Target, a clan AA aspartic protease from Acidimicrobiia: MEVEVRLPPSDLDRYHSEGRIIPEPVRATGIIDTAAERTCVSAAIVDRLLLEPTRREDLATASGPRQSGIYYLMLQVGWREGQPPAPIPVTAYDAEVMGAEVLVGLDVLRHGRLVLRGPEGQFELFLPPTARTDP

Starting design, a 69-residue minibinder: GRARVTIEAEVELPSGRVKRVRVELEAPEDAAEKIRNAGKYRDVMIYILPDGENVTVYIYVPGYYAKFN

Computed backbone of the complex, before any changes:
């Protein structure tokens, strides 16, 4: 599925006040994982958004312990052209995600309704809107 | 020239209360177009988020930035 990762408000405000370049939102591929408590993003996304970690944690990997950054970011799931984005705040770690760029965990899924489309072998995630712009 | 944009939203606060916010802003015409049509542009960021018992609105378009509490 398609997702979009965005600079969080605190970094947006700070980067602007410092006269730094504001990176564009990153379109990425996502995988839903109902067994994951926390969403993770690829290091490439972190680099493209110029994200700075709020802290670092050690994570166990097949090749031994590896330090990962923990990042505050905004995530848009199911973006559709012509619809105002309604991204949600996420605290994610960086990791290699096989077959995708973002692994969407329960921290995101609990905000919405997840439907398994058995014949197509696909999931649909429905997130409620948080705000809208009106004339 | 410059143009006006109105943003209205309802935001659920941590207390469970729903707060209605209304923001009126004036921006260069090209920025105003992008704000009104945010779903069509990748370089527009509009965040309307609770901040304690208040709501902070962040608006960014290249060449225009605004923040409202």
């Amino acid at each position: 599925m398609e997702v979009e990762v965005r600079l969080p408000p605190s970094d947006l405000d700070r980067y602007h006040s410092e006269g730094r370049i504001i990176p564009e939102p990153v379109r990425a591929t996502g995988i839903i994982d109902t067994a994951a408590e926390r969403t993770c993003v690829s290091a490439a996304i972190v680099d493209r958004l110029l994200l700075e970690p709020t802290r670092r944690e050690d994570l166990a990997t097949a090749s031994g312990p590896r330090q990962s950054g923990i990042y505050y970011l905004m995530l848009q799931v199911g973006w559709r052209e012509g619809q105002p984005p309604a991204p949600i705040p996420v605290t994610a770690y960086d990791a290699e995600v096989m077959g995708a760029e973002v692994l969407v965990g329960l921290d995101v899924l609990r905000h919405g309704r997840l439907v398994l489309r058995g014949p197509e072998g696909q999931f649909e995630l429905f997130l409620p809107p948080t705000a809208r712009t009106d004339p | 020239g410059r143009a006006r944009v109105t943003i209205e939203a309802e935001v659920e606060l941590p207390s469970g209360r729903v707060k209605r916010v209304r923001v009126e802003l004036e921006a260069p015409e090209d920025a105003a177009e992008k704000i009104r049509n945010a779903g069509k542009y990748r370089d527009v960021m509009i965040y309307i988020l609770p901040d304690g018992e208040n709501v902070t609105v962040y608006i960014y378009v290249p060449g225009y930035y605004a923040k409202f509490n």

The site on the target includes a largely nonpolar patch (Pro9, Leu12, Ile22, Met74, Pro87), the charged residues Arg6, Asp13, Glu24 and Arg27, and the C-terminal segment from Ala131 to Pro135. At the start, binder Tyr47 lies on the patch, while binder Tyr65 and Lys67 engage target Asp13. All structures and binding effects described here are computed, not measured.

T6V with D43Y produces tighter predicted binding than the starting design. Binder Thr6 only grazes the target's C-terminal strand, whereas Val6, a good strand former, pairs backbone to backbone with target Asp134. In a binder loop, Tyr43 rests against target Glu24, plausibly a better neighbour than another acid. Both mutations carry forward.

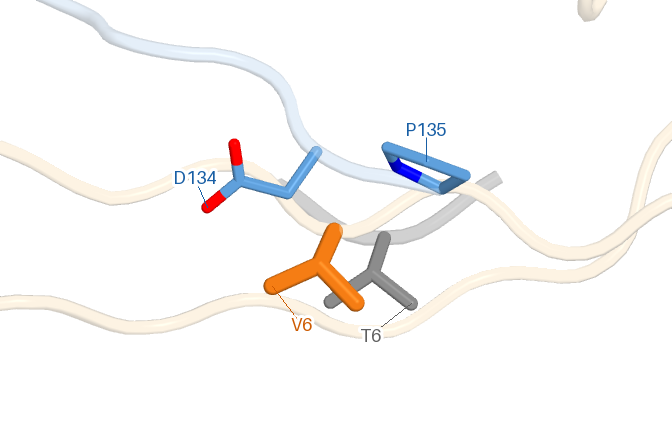
T6V beside target Asp134 and Pro135, with the old side chain gray, the new one orange and target residues blue. Dashes in these pictures mark polar contacts in a single prediction; a bond that most other predictions lack is treated as absent in the text.

Compared with the running best, the mutant carrying R36Y and M45G shows a large loss of predicted affinity. Binder Arg36 had a backbone hydrogen bond with target Thr133, and Met45 covered target Leu12 and Pro25. No reliable pose emerges; glycine may both remove packing and loosen its strand.

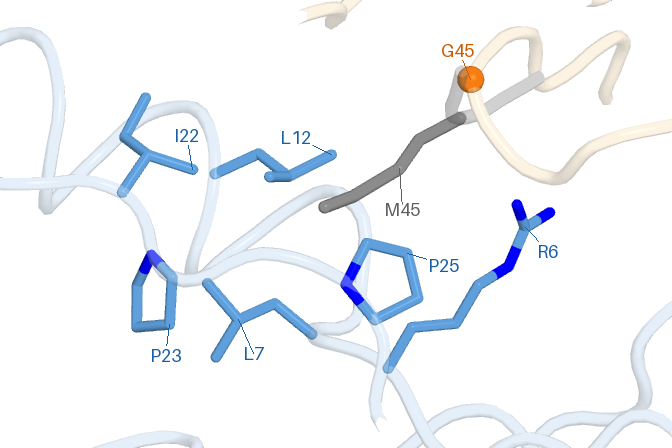
M45G near target Leu12, Ile22 and Pro25.

For I35W, Y47W and Y65F, the prediction is greatly weakened binding, with no dependable pose. Binder Tyr47 had hydrogen-bonded to the backbone of target Leu7, and Tyr65 to target Asp13. Both hydroxyls are now gone, and position 35, previously just brushing target Thr133, gains considerable bulk.

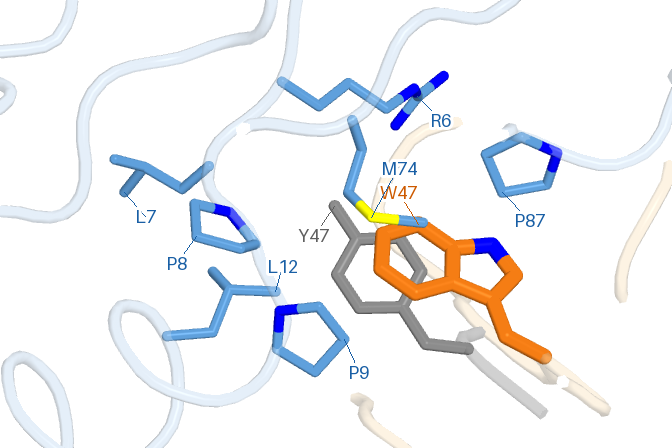
Y47W among target Leu7, Pro9, Leu12, Met74 and Pro87.

Y47W with K67F produces far looser modelled binding than the running best, and the binder cannot be placed with confidence. Phenylalanine cannot keep binder Lys67's salt bridge to target Asp13. Tryptophan may also fit poorly where Tyr47 sat, though neither mutant containing it isolates that effect.

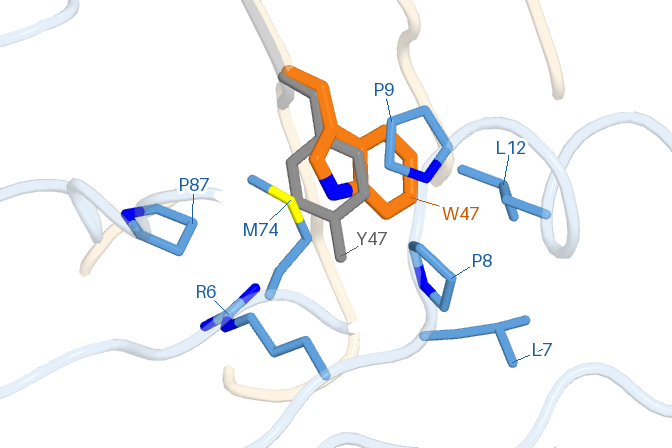
Y47W laid onto the earlier pose, near target Leu7, Pro9 and Met74.

The binder carrying A9G and Y60F shows a loss of predicted affinity. Its Gly9 only skims target Ala131, where alanine had packed. Phe60 keeps the tyrosine's contacts with target Leu12 and Ile22, but binder Tyr47 loses touch with that leucine. Thinner packing may account for the loss.

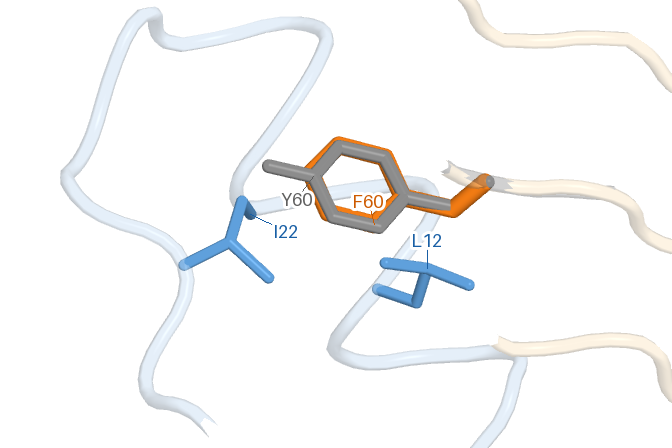
Y60F beside target Leu12 and Ile22.

With I35R and R36Q, computed binding is much weakened and the pose is uncertain. Both positions lie in the binder's helix, where Ile35 grazed target Thr133 and Arg36 had a backbone hydrogen bond with it. Such sparse contacts do not readily explain the drop.

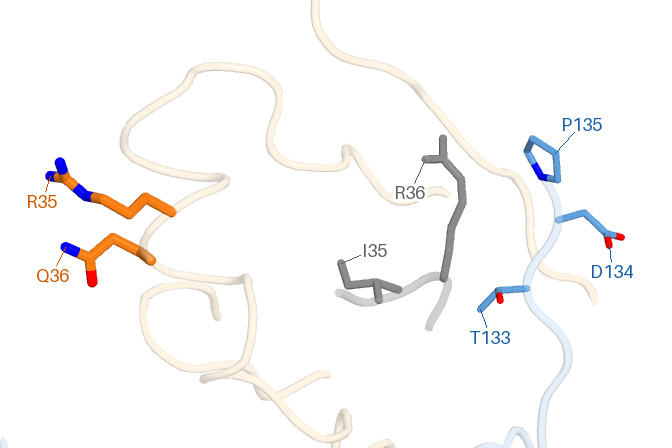
R36Q and I35R laid onto the earlier pose, near target Thr133, Asp134 and Pro135.

E8W with R42F produces predicted binding about equivalent to the running best. Binder Trp8 keeps its backbone pairing with target Arg132, packs against it, and replaces a like-charge approach to target Asp134 with a hydrogen bond. Phe42 gives up a salt bridge to target Glu4 but lies against target Pro25 and Arg27. Gains and losses may cancel, and neither mutation is kept.

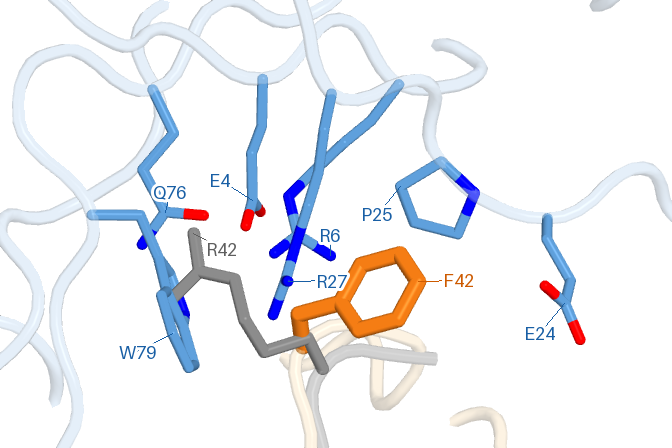
R42F among target Glu4, Pro25, Arg27 and Trp79.

The mutant carrying R42D, L49R and Y65F shows a steep fall in expected affinity, with no trustworthy pose. An acid replaces the binder arginine that paired with target Glu4, which could turn attraction into repulsion. Position 49, beside target Pro9 and Met74, gains a charge, and Phe65 lacks the hydroxyl that bonded to target Asp13.

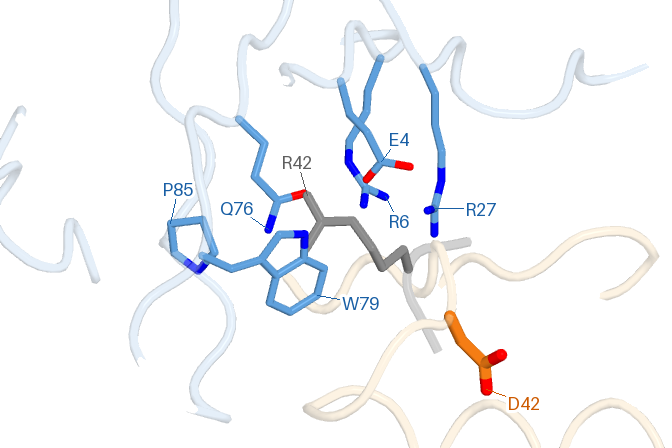
R42D near target Glu4, Arg6, Arg27 and Trp79.

For E8K and L49R, the prediction is improved binding. Binder Lys8 removes an acid near target Asp134, and its backbone pairing moves there from target Arg132. Arg49 keeps contact with target Pro9 and trades target Met74 for Pro89. Charge relief may help, although the E8W mutant also removed that acid without a net gain. Both mutations carry forward.

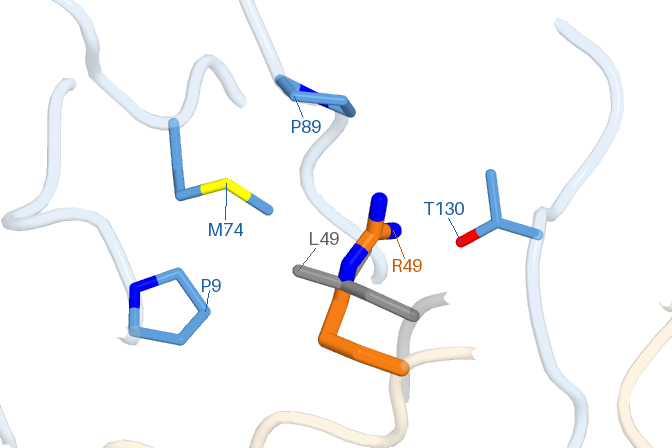
L49R beside target Pro9, Met74 and Pro89.

A9Q, R42Q and I48V together produce much looser predicted binding. Binder Gln9 loses alanine's contact with target Thr133, neutral Gln42 forfeits salt bridges to target Glu2 and Glu4, and Val48 meets target Thr130 instead of Ala131. The binder shifts, and its Tyr47 leaves target Leu12 and Pro87.

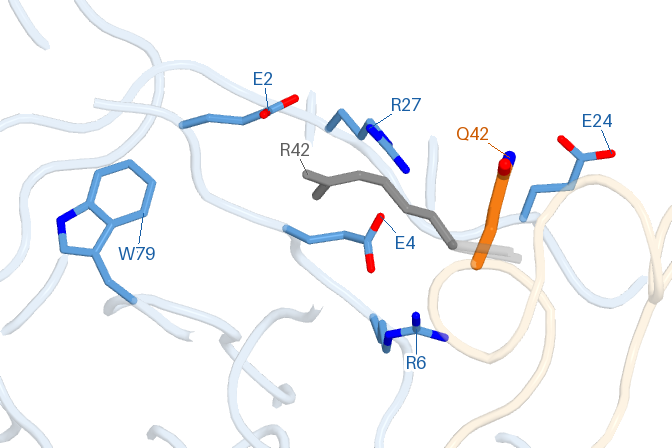
R42Q near target Glu2, Glu4, Arg6 and Trp79.

Against the running best, the binder with I35V and G39A shows a large loss of computed affinity and no reliable placement. Its Ile35 had no lasting target contact, and Gly39 only brushed the target loop from Gly82 to Pro84, so the contacts leave this result unexplained.

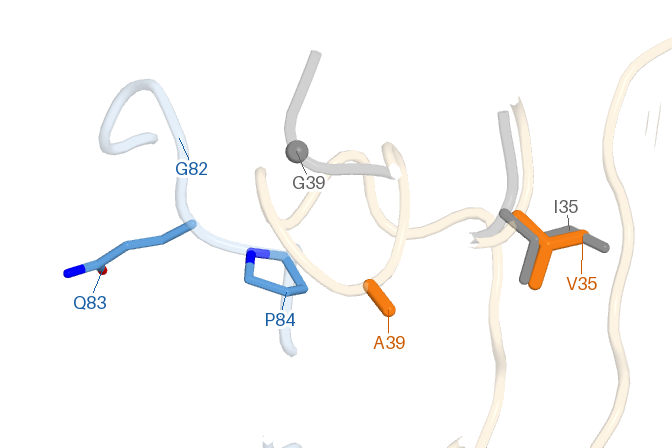
G39A and I35V laid onto the earlier pose, with target Gly82, Gln83 and Pro84.

With A9D, A38P and G39A, predicted binding is improved. Binder Ala39 now packs against target Pro84, which Pro38 lightly touches, and both changes may stiffen their loop. Asp9 sits on target Ala131 rather than Thr133, and binder Lys8 pairs with target Arg132. All three carry forward. G39A is thus tolerated here, which casts suspicion on I35V in the previous mutant.

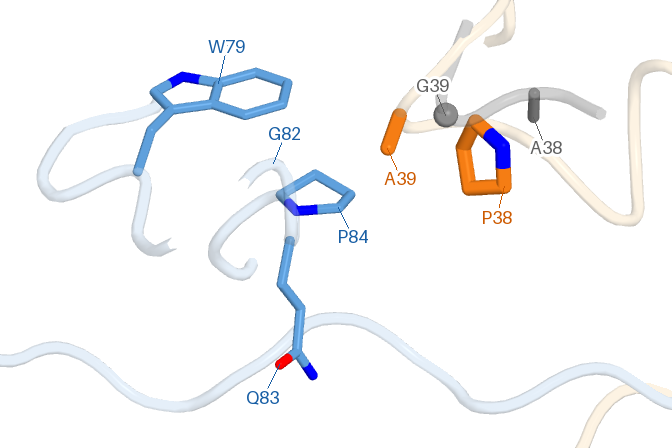
G39A and A38P near target Trp79, Gly82, Gln83 and Pro84.

R36I, Y47V and Y60L produce far looser modelled binding, without a credible pose. Binder Arg36 had rested on target Pro135, and the two tyrosines covered the nonpolar patch. Smaller aliphatic side chains probably cannot span that surface, and valine has no hydroxyl for the backbone of target Leu7.

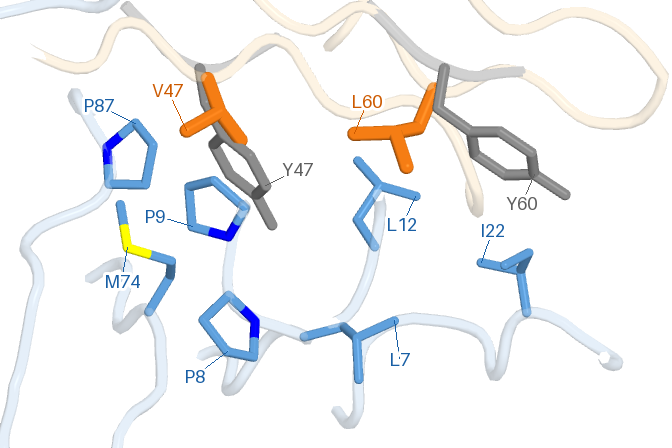
Y47V and Y60L laid onto the earlier pose, among target Leu7, Pro9, Leu12 and Ile22.

The binder carrying R4K and D9R shows a large drop in predicted affinity. Its Lys4 loses a faint contact with target Pro135, while Arg9 still meets target Ala131. The pose shifts, with binder Lys8 replacing Val6 opposite target Asp134 and binder Glu10 pairing with target Arg132. This slipped strand register may be the cost.

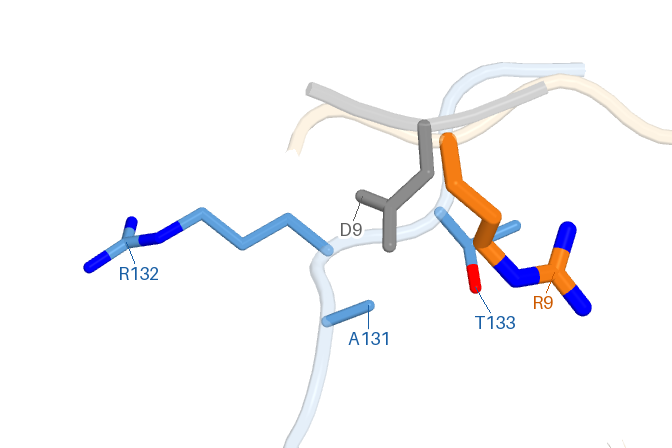
D9R near target Ala131, Arg132 and Thr133, with the old binder laid onto the new pose.

For V5Q, I35S and Y58F, the prediction is sharply weakened binding and an unresolved pose. Binder Tyr58 had lain against target Pro9 and Asp13, whereas Val5 and Ile35 hardly reached the target. Making those two polar might disturb the binder's own fold.

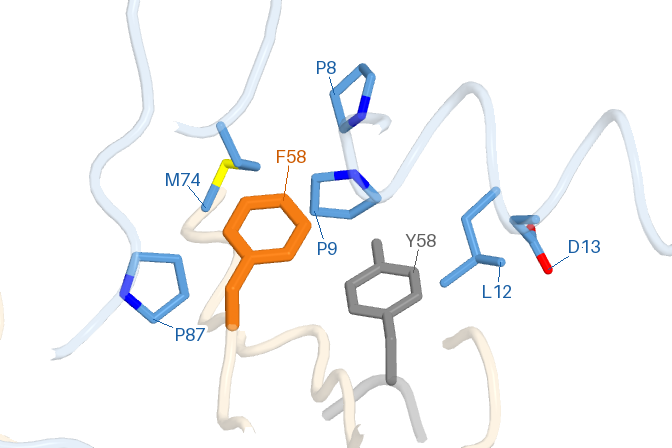
Y58F laid onto the earlier pose, near target Pro9, Leu12 and Asp13.

R4Q, V6L and R49H produce much looser predicted binding than the running best. None of the new residues holds a steady target contact. The binder loses Val6's backbone pairing with target Asp134 and Arg49's packing against target Pro9 and Pro89, so two separate parts of the interface appear to loosen.

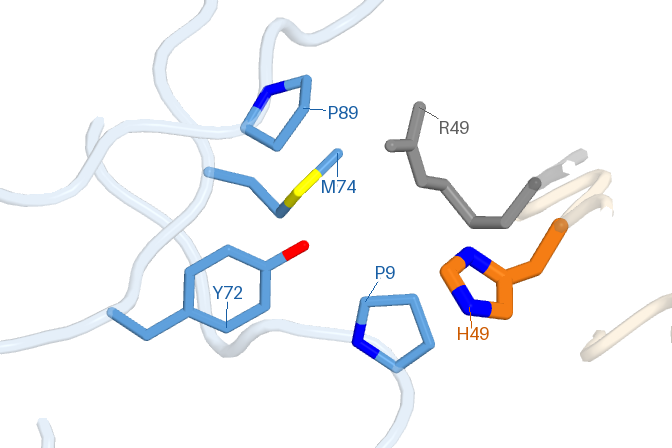
R49H near target Pro9, Tyr72, Met74 and Pro89.

The mutant with K8E and Y43D, which restore two starting residues, shows a large loss of expected affinity. Binder Glu8 keeps its backbone pairing but puts negative charge near target Asp134 again, and Asp43 loses the ring's contact with target Glu24. Binder Tyr47 also lets go of target Leu7 and Leu12. Acids seem ill suited to these acidic surroundings.

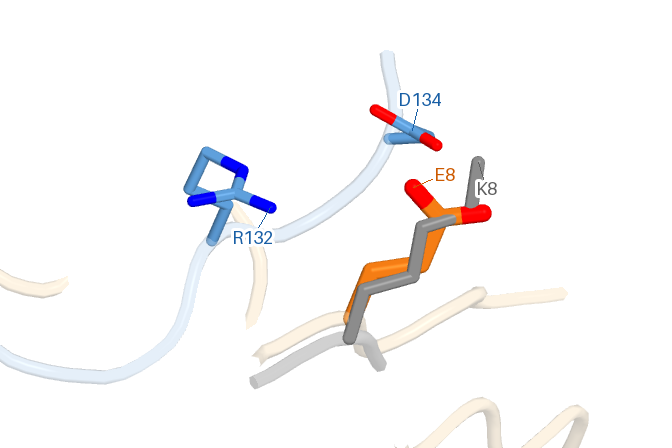
K8E beside target Arg132 and Asp134.

With I48L and Y65M, computed binding is greatly weakened. Binder position 48 only grazes target Ala131 either way. Met65 still touches target Leu12 and His16 but loses both packing and a hydrogen bond with target Asp13, a plausible cause. Binder Tyr47 again loses target Leu7 and Leu12.

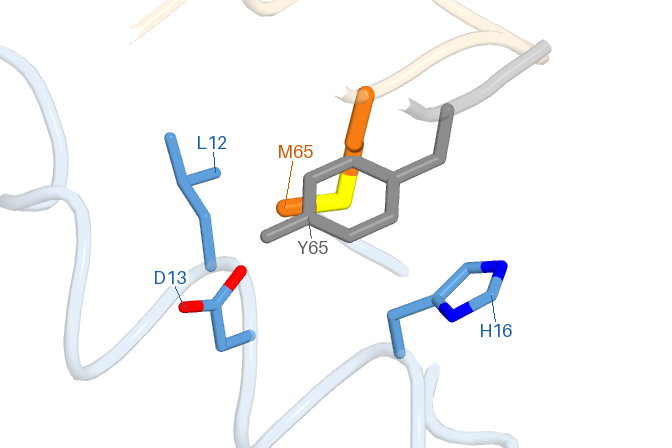
Y65M beside target Leu12, Asp13 and His16.

V6I, R49H and Y60F produce far looser predicted binding, with no dependable pose. Binder Val6 had paired with target Asp134, Arg49 lay on target Pro9 and Pro89, and Tyr60 on target Leu12 and Ile22. R49H and Y60F each appear in an earlier losing mutant, but neither is tested alone.

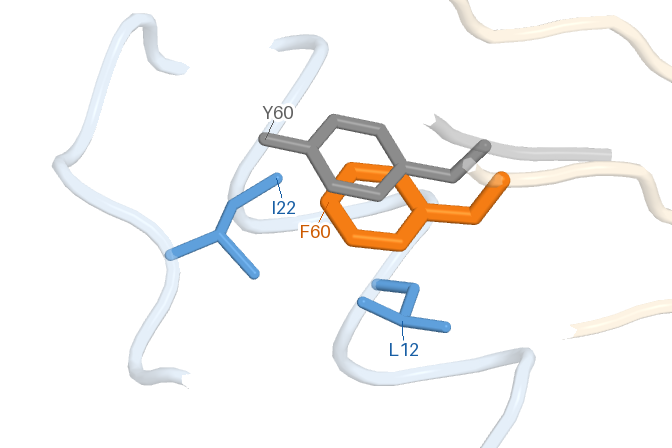
Y60F with target Leu12 and Ile22.

The overall best design carries T6V, E8K, A9D, A38P, G39A, D43Y and L49R. It is predicted to bind far better than the start, with a confidently modelled interface.

Final design: GRARVVIKDEVELPSGRVKRVRVELEAPEDAAEKIRNPAKYRYVMIYIRPDGENVTVYIYVPGYYAKFN

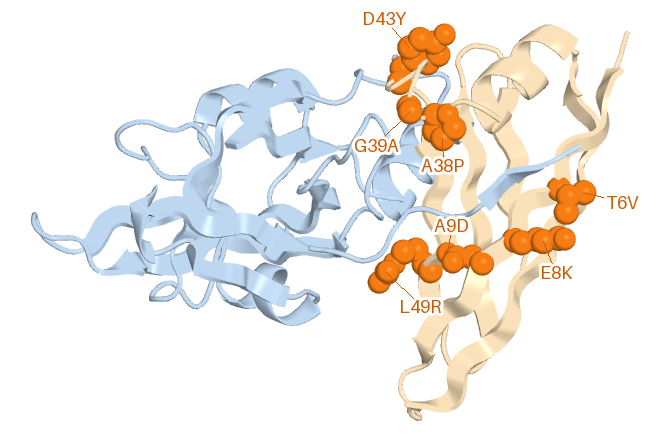
The final complex, with the target pale blue, the binder pale orange and side chains that differ from the start as orange spheres.

The predictions favor a binder that covers the target's Pro9 and Leu12 patch with Met45 and tyrosines at 47, 58, 60 and 65. Binder Tyr47 hydrogen-bonds to the backbone of target Leu7, Tyr65 and Lys67 hold target Asp13, and Arg49 extends the packing to target Pro89. They also favor strand pairing with the target's C-terminal segment, with binder Val6 opposite target Asp134, Lys8 opposite target Arg132 and Asp9 against target Ala131. In the binder's loop, they favor Pro38 and a small Ala39 near target Pro84, a positive Arg42 by target Glu4 (phenylalanine is tolerated alongside E8W), and an aromatic Tyr43 on target Glu24.

The predictions disfavor acids at binder positions 8, 42 and 43, glycine at 45, histidine at 49, replacing the interface tyrosines, and altering helix residues Ile35 and Arg36. Every mutant combines several mutations, so these preferences for individual positions remain inferences.